The target is the ubiquitin-like protein FUBI: MQLFVRAQELHTLEVTGQETVAQIKAHVASLEGIAPEDQVVLLAGSPLEDEATLGQCGVEALTTLEVAGRMLGG

The starting antibody Fv, with its heavy (HC) and light (LC) chains each numbered sequentially, is: VH: QVQLQQSGPELVKPGASVKMSCKASGYNFVIYVMGWVKQRTGQGLEWIGEILPYNGRTYYNEKFKDKATLTADKSSNTAYMQLSSLTSEDSAVYFCARGSWDLGGFYAYWGQGTTVTVSS VL: DIELTQSPASLSASVGETVTITCRASGNINNNLAWYQQKQGKSPQLLVYKASNLADGVPSRFSGSGSGTQYSLKINSLQPEDFGSYYCQHIYGSLPSTFGGGTKLEIK

Folding the sequences together gives this model.
């Protein structure tokens, strides 16, 4: 399924729902150079925990996750 | 409404430590960095460092790495800075400011400042 | 580390004049620069972020421009409330943030 992640840019990711939030942070790190420990992943404004899967968080197809925290310029 | 309320002025002796606070309200404290900035009388601004309250991760200007310690208490929405081994060079106003990830990390909201006076 | 050099260090101008303050970075900061205003005895206030975006509530007589290593803040038609100090700041990559040395804008 497709998932959108809004950090500094909007990214489209292909996911199964079994990925952890930590894995999403690692993917954002590869795309934008933001260290995973600088990221706070939000679903509808609520921070998600690194160990939870997308399925456990209730993430559906075409959901947009937002990345907050320490955003450095780039 | 975003507010940052800093603790009151401190008069301290050389060699002592001081811990000041910055209480945040009107926003989600854990998802924004809190920065700290020094200003000596009649001088410019110096960046001390930042803390991300979500996980407590800190980032320091190398100049302040052995001087300042940044902490945050998520339950009270309060960031802290401790200054150690105080000298006259540490006499200044110290600001906290919220880094806004949606504004490129720049500081849209500032506390009123805490004045530290180190006197012999 | 990136150094920011502001010029001029001080400037005298009259109400109604237009002034320009510059900030030069020692390396490319890719528009990751902000401008702050500080009135004496007060906290800094964000004017411009990401080189050219006005912060909320900032009058349109303020404008930021530049790219690479050269950045400017322009104030059209100075008002009495515009006198004070101005600072640039960069945040870029994993580098430590730094401020420029400041520009004091005084009434002539």
């Amino acid at each position: 399924m497709q998932l959108f992640v809004r950090a500094q840019e909007l990214h489209t990711l292909e996911v199964t729902g079994q990925e952890t939030v930590a894995q999403i942070k690692a993917h954002v790190a590869s795309l934008e150079g933001i260290a995973p420990e600088d990221q706070v992943v939000l679903l509808a404004g609520s921070p998600l925990e690194d160990e939870a899967t997308l399925g456990q968080c209730g993430v559906e197809a075409l959901t947009t996750l937002e990345v907050a925290g320490r955003m450095l310029g780039g | 409404q975003v507010q940052l309320q800093q603790s009151g002025p401190e008069l301290v002796k050389p060699g002592a430590s001081v811990k000041m606070s910055c209480k945040a309200s009107g926003y989600n404290f854990v998802i924004y960095v809190m920065g700290w900035v020094k200003q000596r009388t009649g001088q410019g601004l110096e960046w001390i460092g930042e803390i991300l309250p979500y996980n407590g991760r800190t980032y320091y200007n190398e100049k302040f790495k052995d001087k300042a310690t940044l902490t945050a208490d998520k339950s009270s929405n309060t960031a802290y800075m401790q200054l150690s081994s105080l000298t006259s060079e540490d006499s200044a106003v110290y600001f906290c400011a919220r880094g806004s990830w949606d504004l490129g990390g720049f500081y849209a909201y500032w506390g009123q400042g805490t004045t530290v006076t180190v006197s012999s | 580390d990136i150094e920011l050099t502001q010029s001029p260090a001080s400037l005298s101008a009259s109400v109604g004049e237009t002034v320009t303050i510059t900030c030069r970075a020692s390396g490319n900061i890719n528009n990751n620069l902000a401008w702050y205003q500080q009135k004496q005895g007060k906290s800094p206030q964000l004017l411009v972020y990401k080189a050219s975006n006005l912060a909320d509530g900032v009058p349109s007589r303020f404008s930021g421009s530049g790219s690479g290593t050269q950045y400017s803040l322009k104030i059209n038609s100075l008002q009495p409330e515009d006198f004070g100090s101005y600072y640039c700041q960069h945040i870029y990559g994993s580098l430590p943030s730094t401020f420029g040395g400041g520009t004091k804008l005084e009434i002539k």

All structures and mutational effects described here come from computational prediction, not from measurement.

## Step 1: HC 57 and LC 30

HC Arg57→Ser/LC Asn30→Leu ranks far worse than the starting design, which remains the reference. In CDR-H2, Arg57 forms salt bridges with FUBI Glu37 and Asp38, whereas Asn30 in CDR-L1 only grazes Gly74. The variant has no reliable binding pose. Removing the long cationic side chain is a plausible cause, but the mutations are not tested separately.

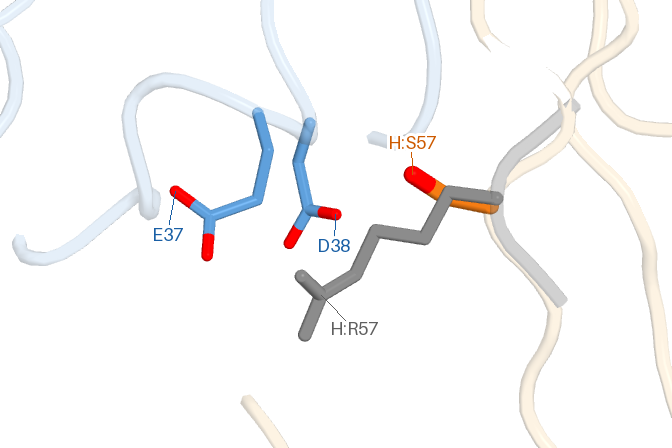
HC Arg57→Ser, overlaid on the reference pose near FUBI Glu37 and Asp38, with the old side chain gray, the new one orange and target residues blue. Each close-up shows one of several predicted models, with close polar atoms joined by dashes; the description keeps to bonds found in a majority of the models.

## Step 2: HC 59 and LC 91

Predicted affinity is much lower for HC Tyr59→Asp/LC Ile91→Trp. Tyr59 hydrogen-bonds to FUBI Asp38 and lies against both it and Arg70, while Ile91 brushes Leu72 and Gly73. The variant cannot be placed with confidence. A carboxylate near Asp38 may be repelled, and a bulky indole may crowd the target's C-terminal tail.

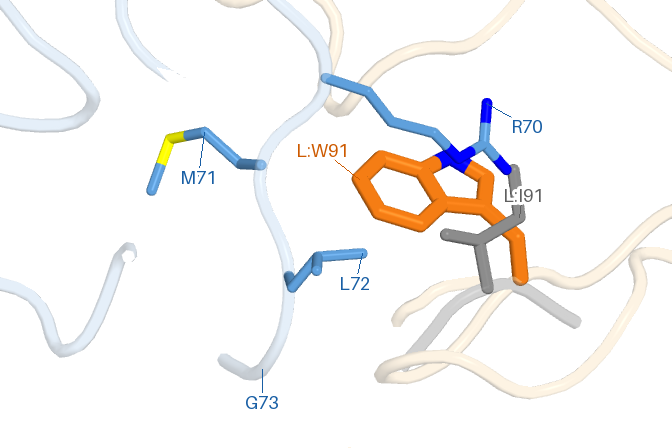
LC Ile91→Trp beside FUBI residues Arg70 to Gly73.

## Step 3: HC 57 and LC 93

HC Arg57→His/LC Gly93→Leu leaves the ranking essentially unchanged and is not retained. His57 still rests against FUBI Glu37, without the salt bridges. Leu93 preserves the hydrogen bond to Gly73, which involves only main-chain atoms. Unless the mutations offset each other, the ion pairs at HC 57 appear dispensable.

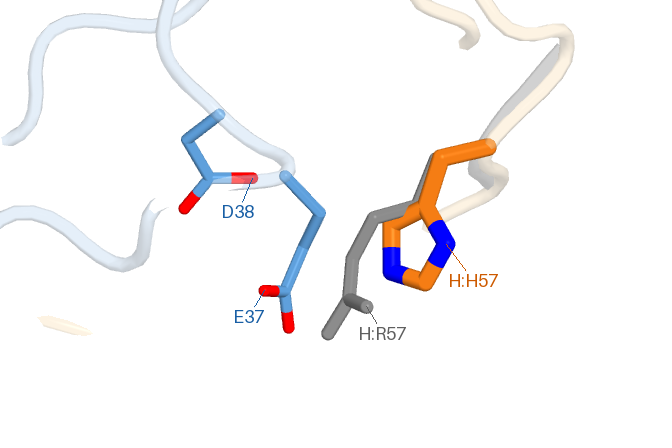
HC Arg57→His with FUBI Glu37 and Asp38.

## Step 4: HC 59 and LC 93

With HC Tyr59→Asp/LC Gly93→Tyr, the modelled interface deteriorates. Asp59 gains a salt bridge to FUBI Arg70 but gives up the contacts with Asp38. Tyr93 exchanges the main-chain bond to Gly73 for packing on Ile34, Asp38 and Leu72 and hydrogen bonds to Asp38 and the Ala35 backbone.

Elsewhere, HC Arg57 comes close to the like-charged target Arg70, and HC Ile31 leaves Ala68. These shifts may outweigh the new bonds. Both variants containing Asp59 fare poorly, although neither isolates it.

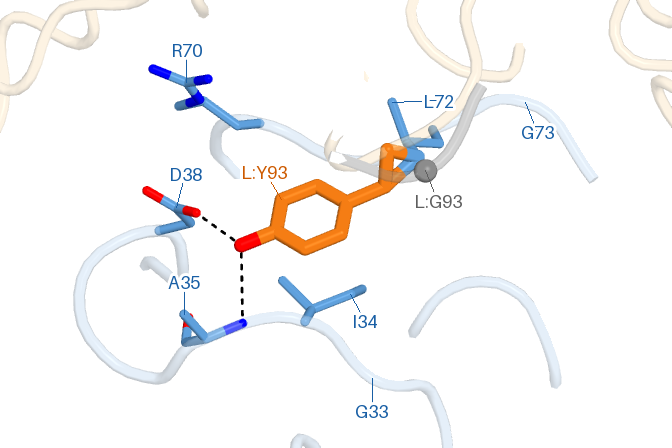
LC Gly93→Tyr among FUBI Ile34, Ala35, Asp38, Leu72 and Gly73.

## Step 5: HC 52

HC Leu52→Glu is predicted to destabilize the complex severely. This CDR-H2 leucine sits against FUBI Asp38, Val40 and Gly69, and no dependable pose emerges once it is replaced. Glutamate probably pays twice here, by shedding water against a nonpolar surface and by approaching the negative charge of Asp38.

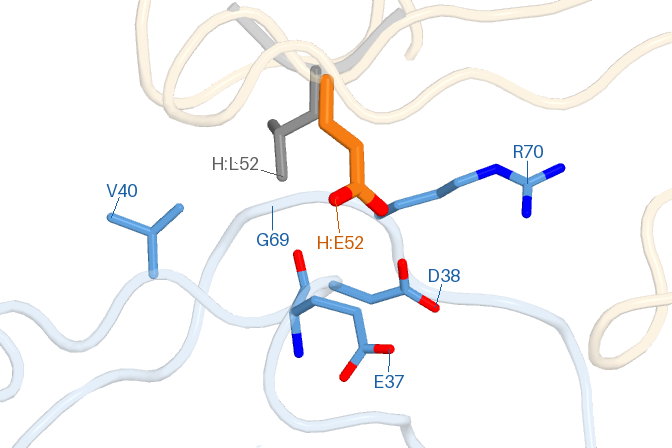
HC Leu52→Glu, superimposed on the reference pose near FUBI Asp38, Val40 and Gly69.

## Step 6: HC 101

HC Trp101→Tyr is predicted to bind better and becomes the reference. The CDR-H3 tryptophan packs against FUBI Ala68 and Met71. Tyrosine keeps those contacts and also reaches Glu66, with which it packs and forms a hydrogen bond. The phenol seems well matched to this site, offering a ring to the nonpolar residues and a hydroxyl to the adjacent acid.

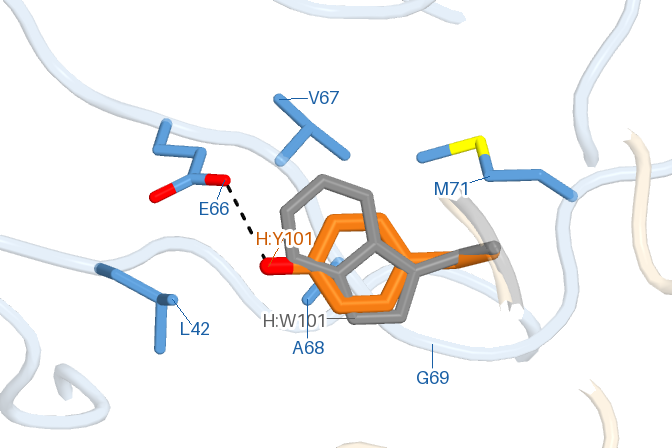
HC Trp101→Tyr with FUBI Glu66, Ala68 and Met71.

## Step 7: HC 55

For HC Asn55→Tyr, predicted affinity is about the same, so the reference stands. Asn55 hydrogen-bonds to the backbone of FUBI Glu37. Tyrosine instead bonds to Lys25 and the Gln39 backbone, and leans on Glu37 and Gln39. However, HC Tyr54 loses its own bond to Lys25, and HC Ile31 and Leu52 lose contact with Val40. The larger residue apparently gains at its neighbors' expense.

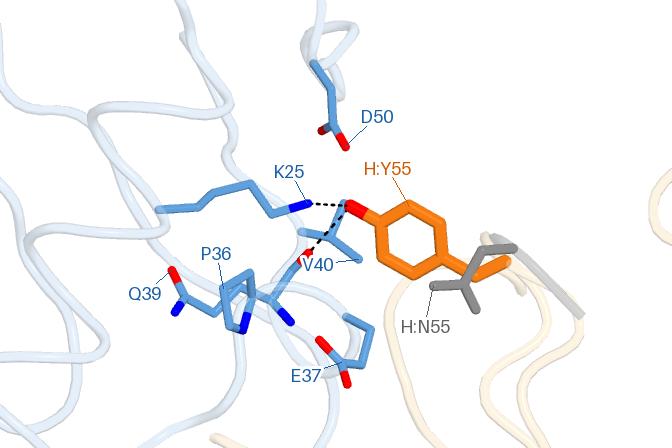
HC Asn55→Tyr near FUBI Lys25, Glu37 and Gln39.

## Step 8: HC 58 and LC 92

The modelled interface improves with HC Thr58→Ile/LC Tyr92→Asp, and both mutations enter the reference. Neither residue at HC 58 touches the target consistently. In CDR-L3, Tyr92 packs on FUBI Gly73 and Gly74, whereas aspartate only skims Leu72 and Gly73. HC Glu50 adds packing to its salt bridge with target Arg70. The contacts do not clearly explain the gain, nor can it be assigned to either mutation.

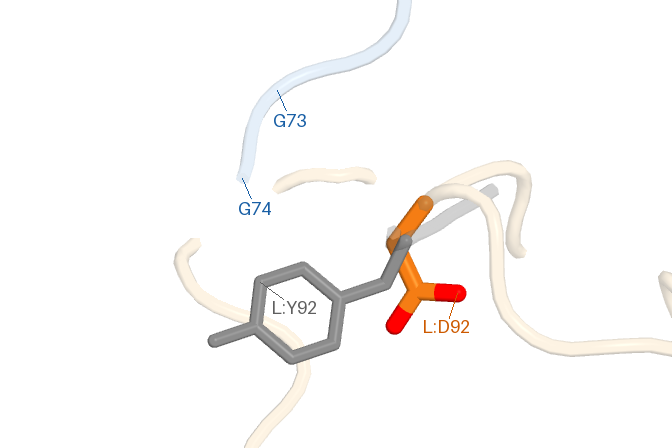
LC Tyr92→Asp beside FUBI Gly73 and Gly74.

## Step 9: HC 50 and HC 105

HC Glu50→Asp/Gly105→Glu ranks much worse. Glu50 both packs and pairs with FUBI Arg70, and Gly105 in CDR-H3 lies at the fringe of Leu72. The variant's pose is uncertain. Aspartate keeps the charge but, being a methylene shorter, may not reach the arginine properly. Equally, glutamate at 105 may bring unwelcome bulk and charge beside the leucine.

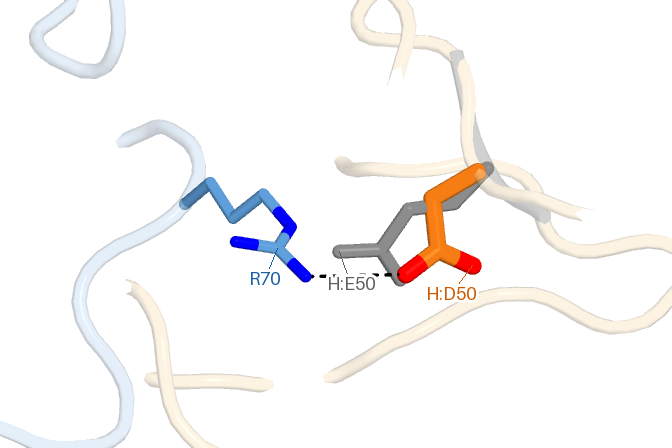
HC Glu50→Asp with FUBI Arg70.

## Step 10: HC 57 and HC 104

HC Arg57→Ile/Gly104→Ala is predicted to bind far worse. In the current reference, Arg57 simply packs on FUBI Glu37, and Gly104 lightly touches Met71 and Leu72. No convincing pose is found for the variant. Isoleucine may suit the acidic surface less well than arginine or histidine, or CDR-H3 may need the flexibility of glycine. The pairing leaves this unresolved.

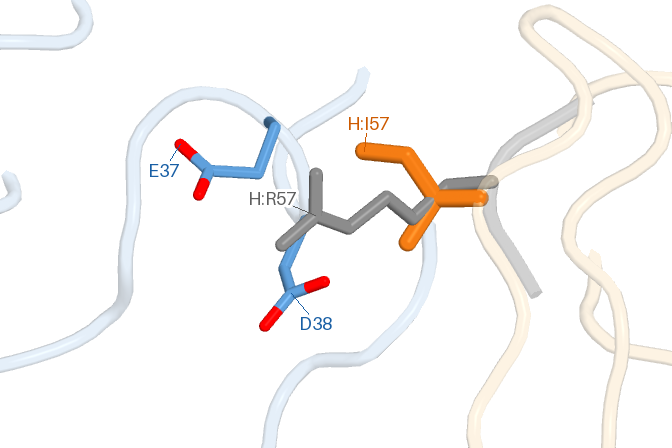
HC Arg57→Ile, overlaid on the reference pose next to FUBI Glu37 and Asp38.

## Step 11: HC 33

Predicted affinity is far lower after HC Val33→Tyr. This CDR-H1 valine packs against FUBI Arg70, which is also the partner of HC Glu50 and Tyr59. With tyrosine, the Fv has no well-defined position on the target. The space around the arginine is probably too tight for an aromatic ring at this position.

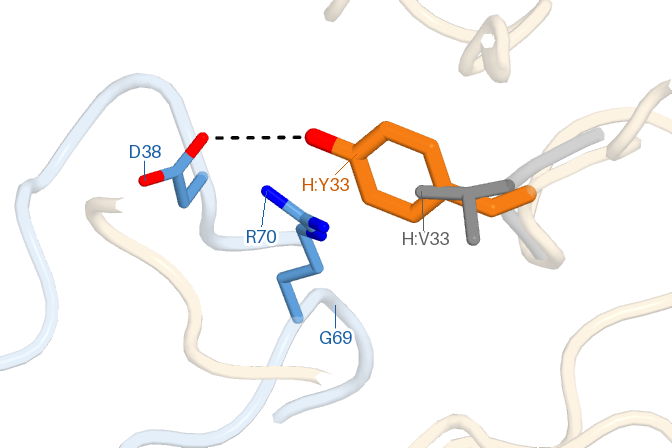
HC Val33→Tyr near FUBI Asp38, Gly69 and Arg70.

## Step 12: HC 33

The modelled interface deteriorates sharply with HC Val33→Gln. Glutamine still touches FUBI Arg70, but HC Glu50 no longer packs against that residue. So small a change in contacts hardly accounts for the size of the loss. Taken with the tyrosine result, it suggests that the site prefers a short, β-branched side chain.

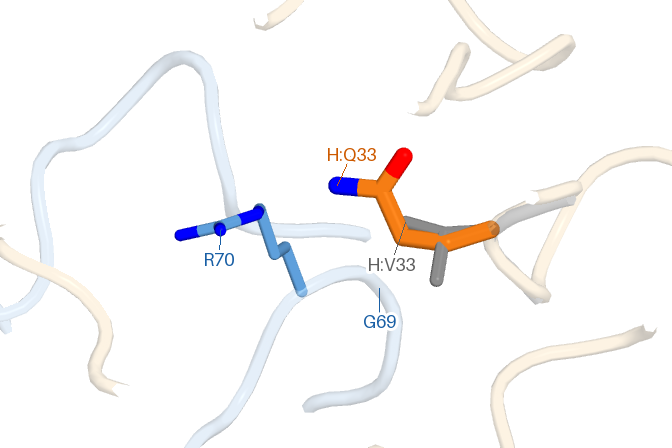
HC Val33→Gln beside FUBI Gly69 and Arg70.

## Step 13: HC 101

HC Tyr101→Met is predicted to destabilize the complex greatly. Methionine keeps FUBI Ala68 and Met71 and extends to Ala7, Gln8, Ile34 and Val67, but abandons Glu66. HC Tyr54 also loses its hydrogen bond to Lys25, and HC Glu50 its packing on Arg70. Since tryptophan serves here without bonding to Glu66, the missing aromatic ring probably matters as well. Touching more residues need not mean a better fit.

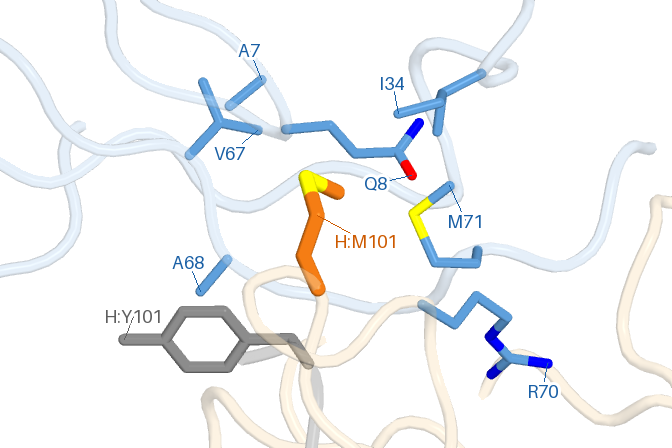
HC Tyr101→Met among FUBI Ala7, Gln8, Ile34, Val67, Ala68 and Met71.

## Step 14: LC 91

LC Ile91→Leu ranks better and is adopted as the reference. Both isomers pack on FUBI Leu72, and the only other difference is that HC Glu50 loses its packing on Arg70. The contacts therefore offer little explanation. Moving the branch point farther from the backbone may let this CDR-L3 residue fit more comfortably against the target's leucine.

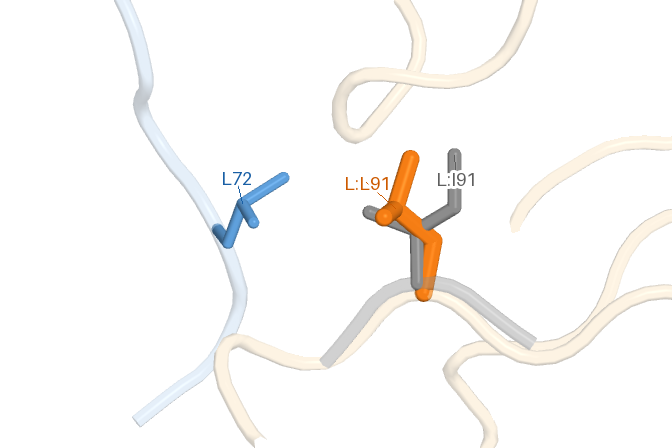
LC Ile91→Leu against FUBI Leu72.

## Step 15: HC 33 and HC 108

Predicted affinity is higher for HC Val33→Thr/Ala108→Ser, and both mutations are kept. Threonine packs on FUBI Arg70 as valine does, while neither residue at 108 makes a lasting target contact. HC Ile31 loses contact with target Pro47. Threonine preserves valine's shape and adds polarity near a charged group, which may help, but no new bond appears and either mutation could be responsible.

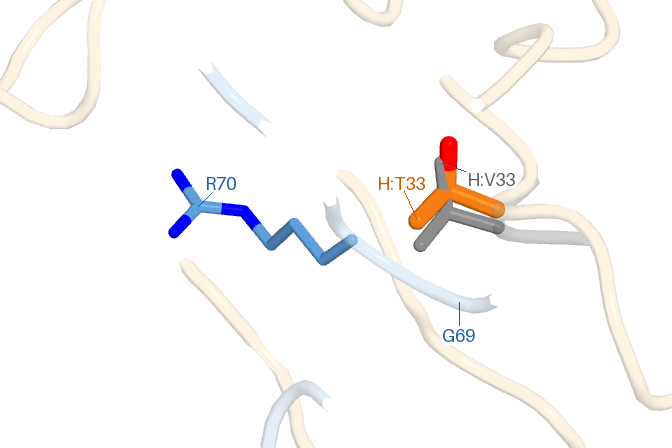
HC Val33→Thr beside FUBI Gly69 and Arg70.

## The resulting design and its site

The best design carries HC Val33→Thr/Thr58→Ile/Trp101→Tyr/Ala108→Ser and LC Ile91→Leu/Tyr92→Asp. It ranks far better than the start, and its interface is modelled with confidence.

Its sequence is: VH: QVQLQQSGPELVKPGASVKMSCKASGYNFVIYTMGWVKQRTGQGLEWIGEILPYNGRIYYNEKFKDKATLTADKSSNTAYMQLSSLTSEDSAVYFCARGSYDLGGFYSYWGQGTTVTVSS VL: DIELTQSPASLSASVGETVTITCRASGNINNNLAWYQQKQGKSPQLLVYKASNLADGVPSRFSGSGSGTQYSLKINSLQPEDFGSYYCQHLDGSLPSTFGGGTKLEIK

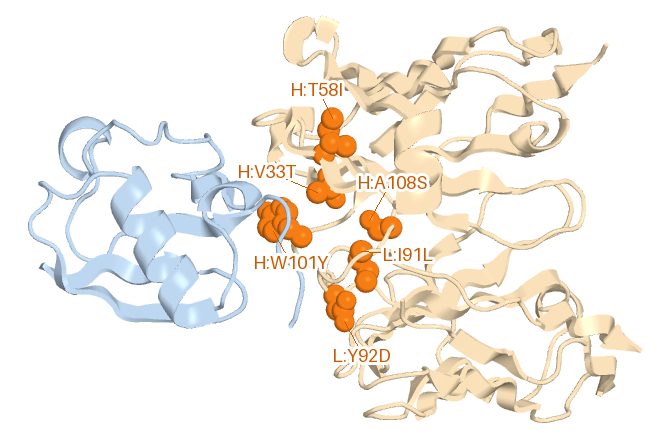
The final complex, with FUBI pale blue, the Fv pale orange and the side chains that differ from the start shown as orange spheres.

The predictions favor a close fit around FUBI Arg70, formed by glutamate at HC 50, tyrosine at HC 59 and a small β-branched residue at HC 33. On the neighboring strands, they favor nonpolar packing, with HC Leu52 on target Val40 and HC Ile31 on Val40, Leu42 and Ala68. HC 101 does best with an aromatic side chain, particularly a tyrosine that covers Ala68 and Met71 while bonding to Glu66.

Along the target's tail, leucine is preferred at LC 91 against Leu72, and LC Asn30 and Asn32 meet the terminal glycines. HC Tyr54 and Asn55 supply hydrogen bonds to target Lys25 and the Glu37 backbone, respectively, while salt bridges from HC 57 appear optional.

The clearest things to avoid are a negative charge at HC 52, long or bulky side chains at HC 33 and methionine at HC 101. Aspartate at HC 50 or 59, serine or isoleucine at HC 57 and tryptophan at LC 91 are also suspect, though each is seen only alongside another mutation.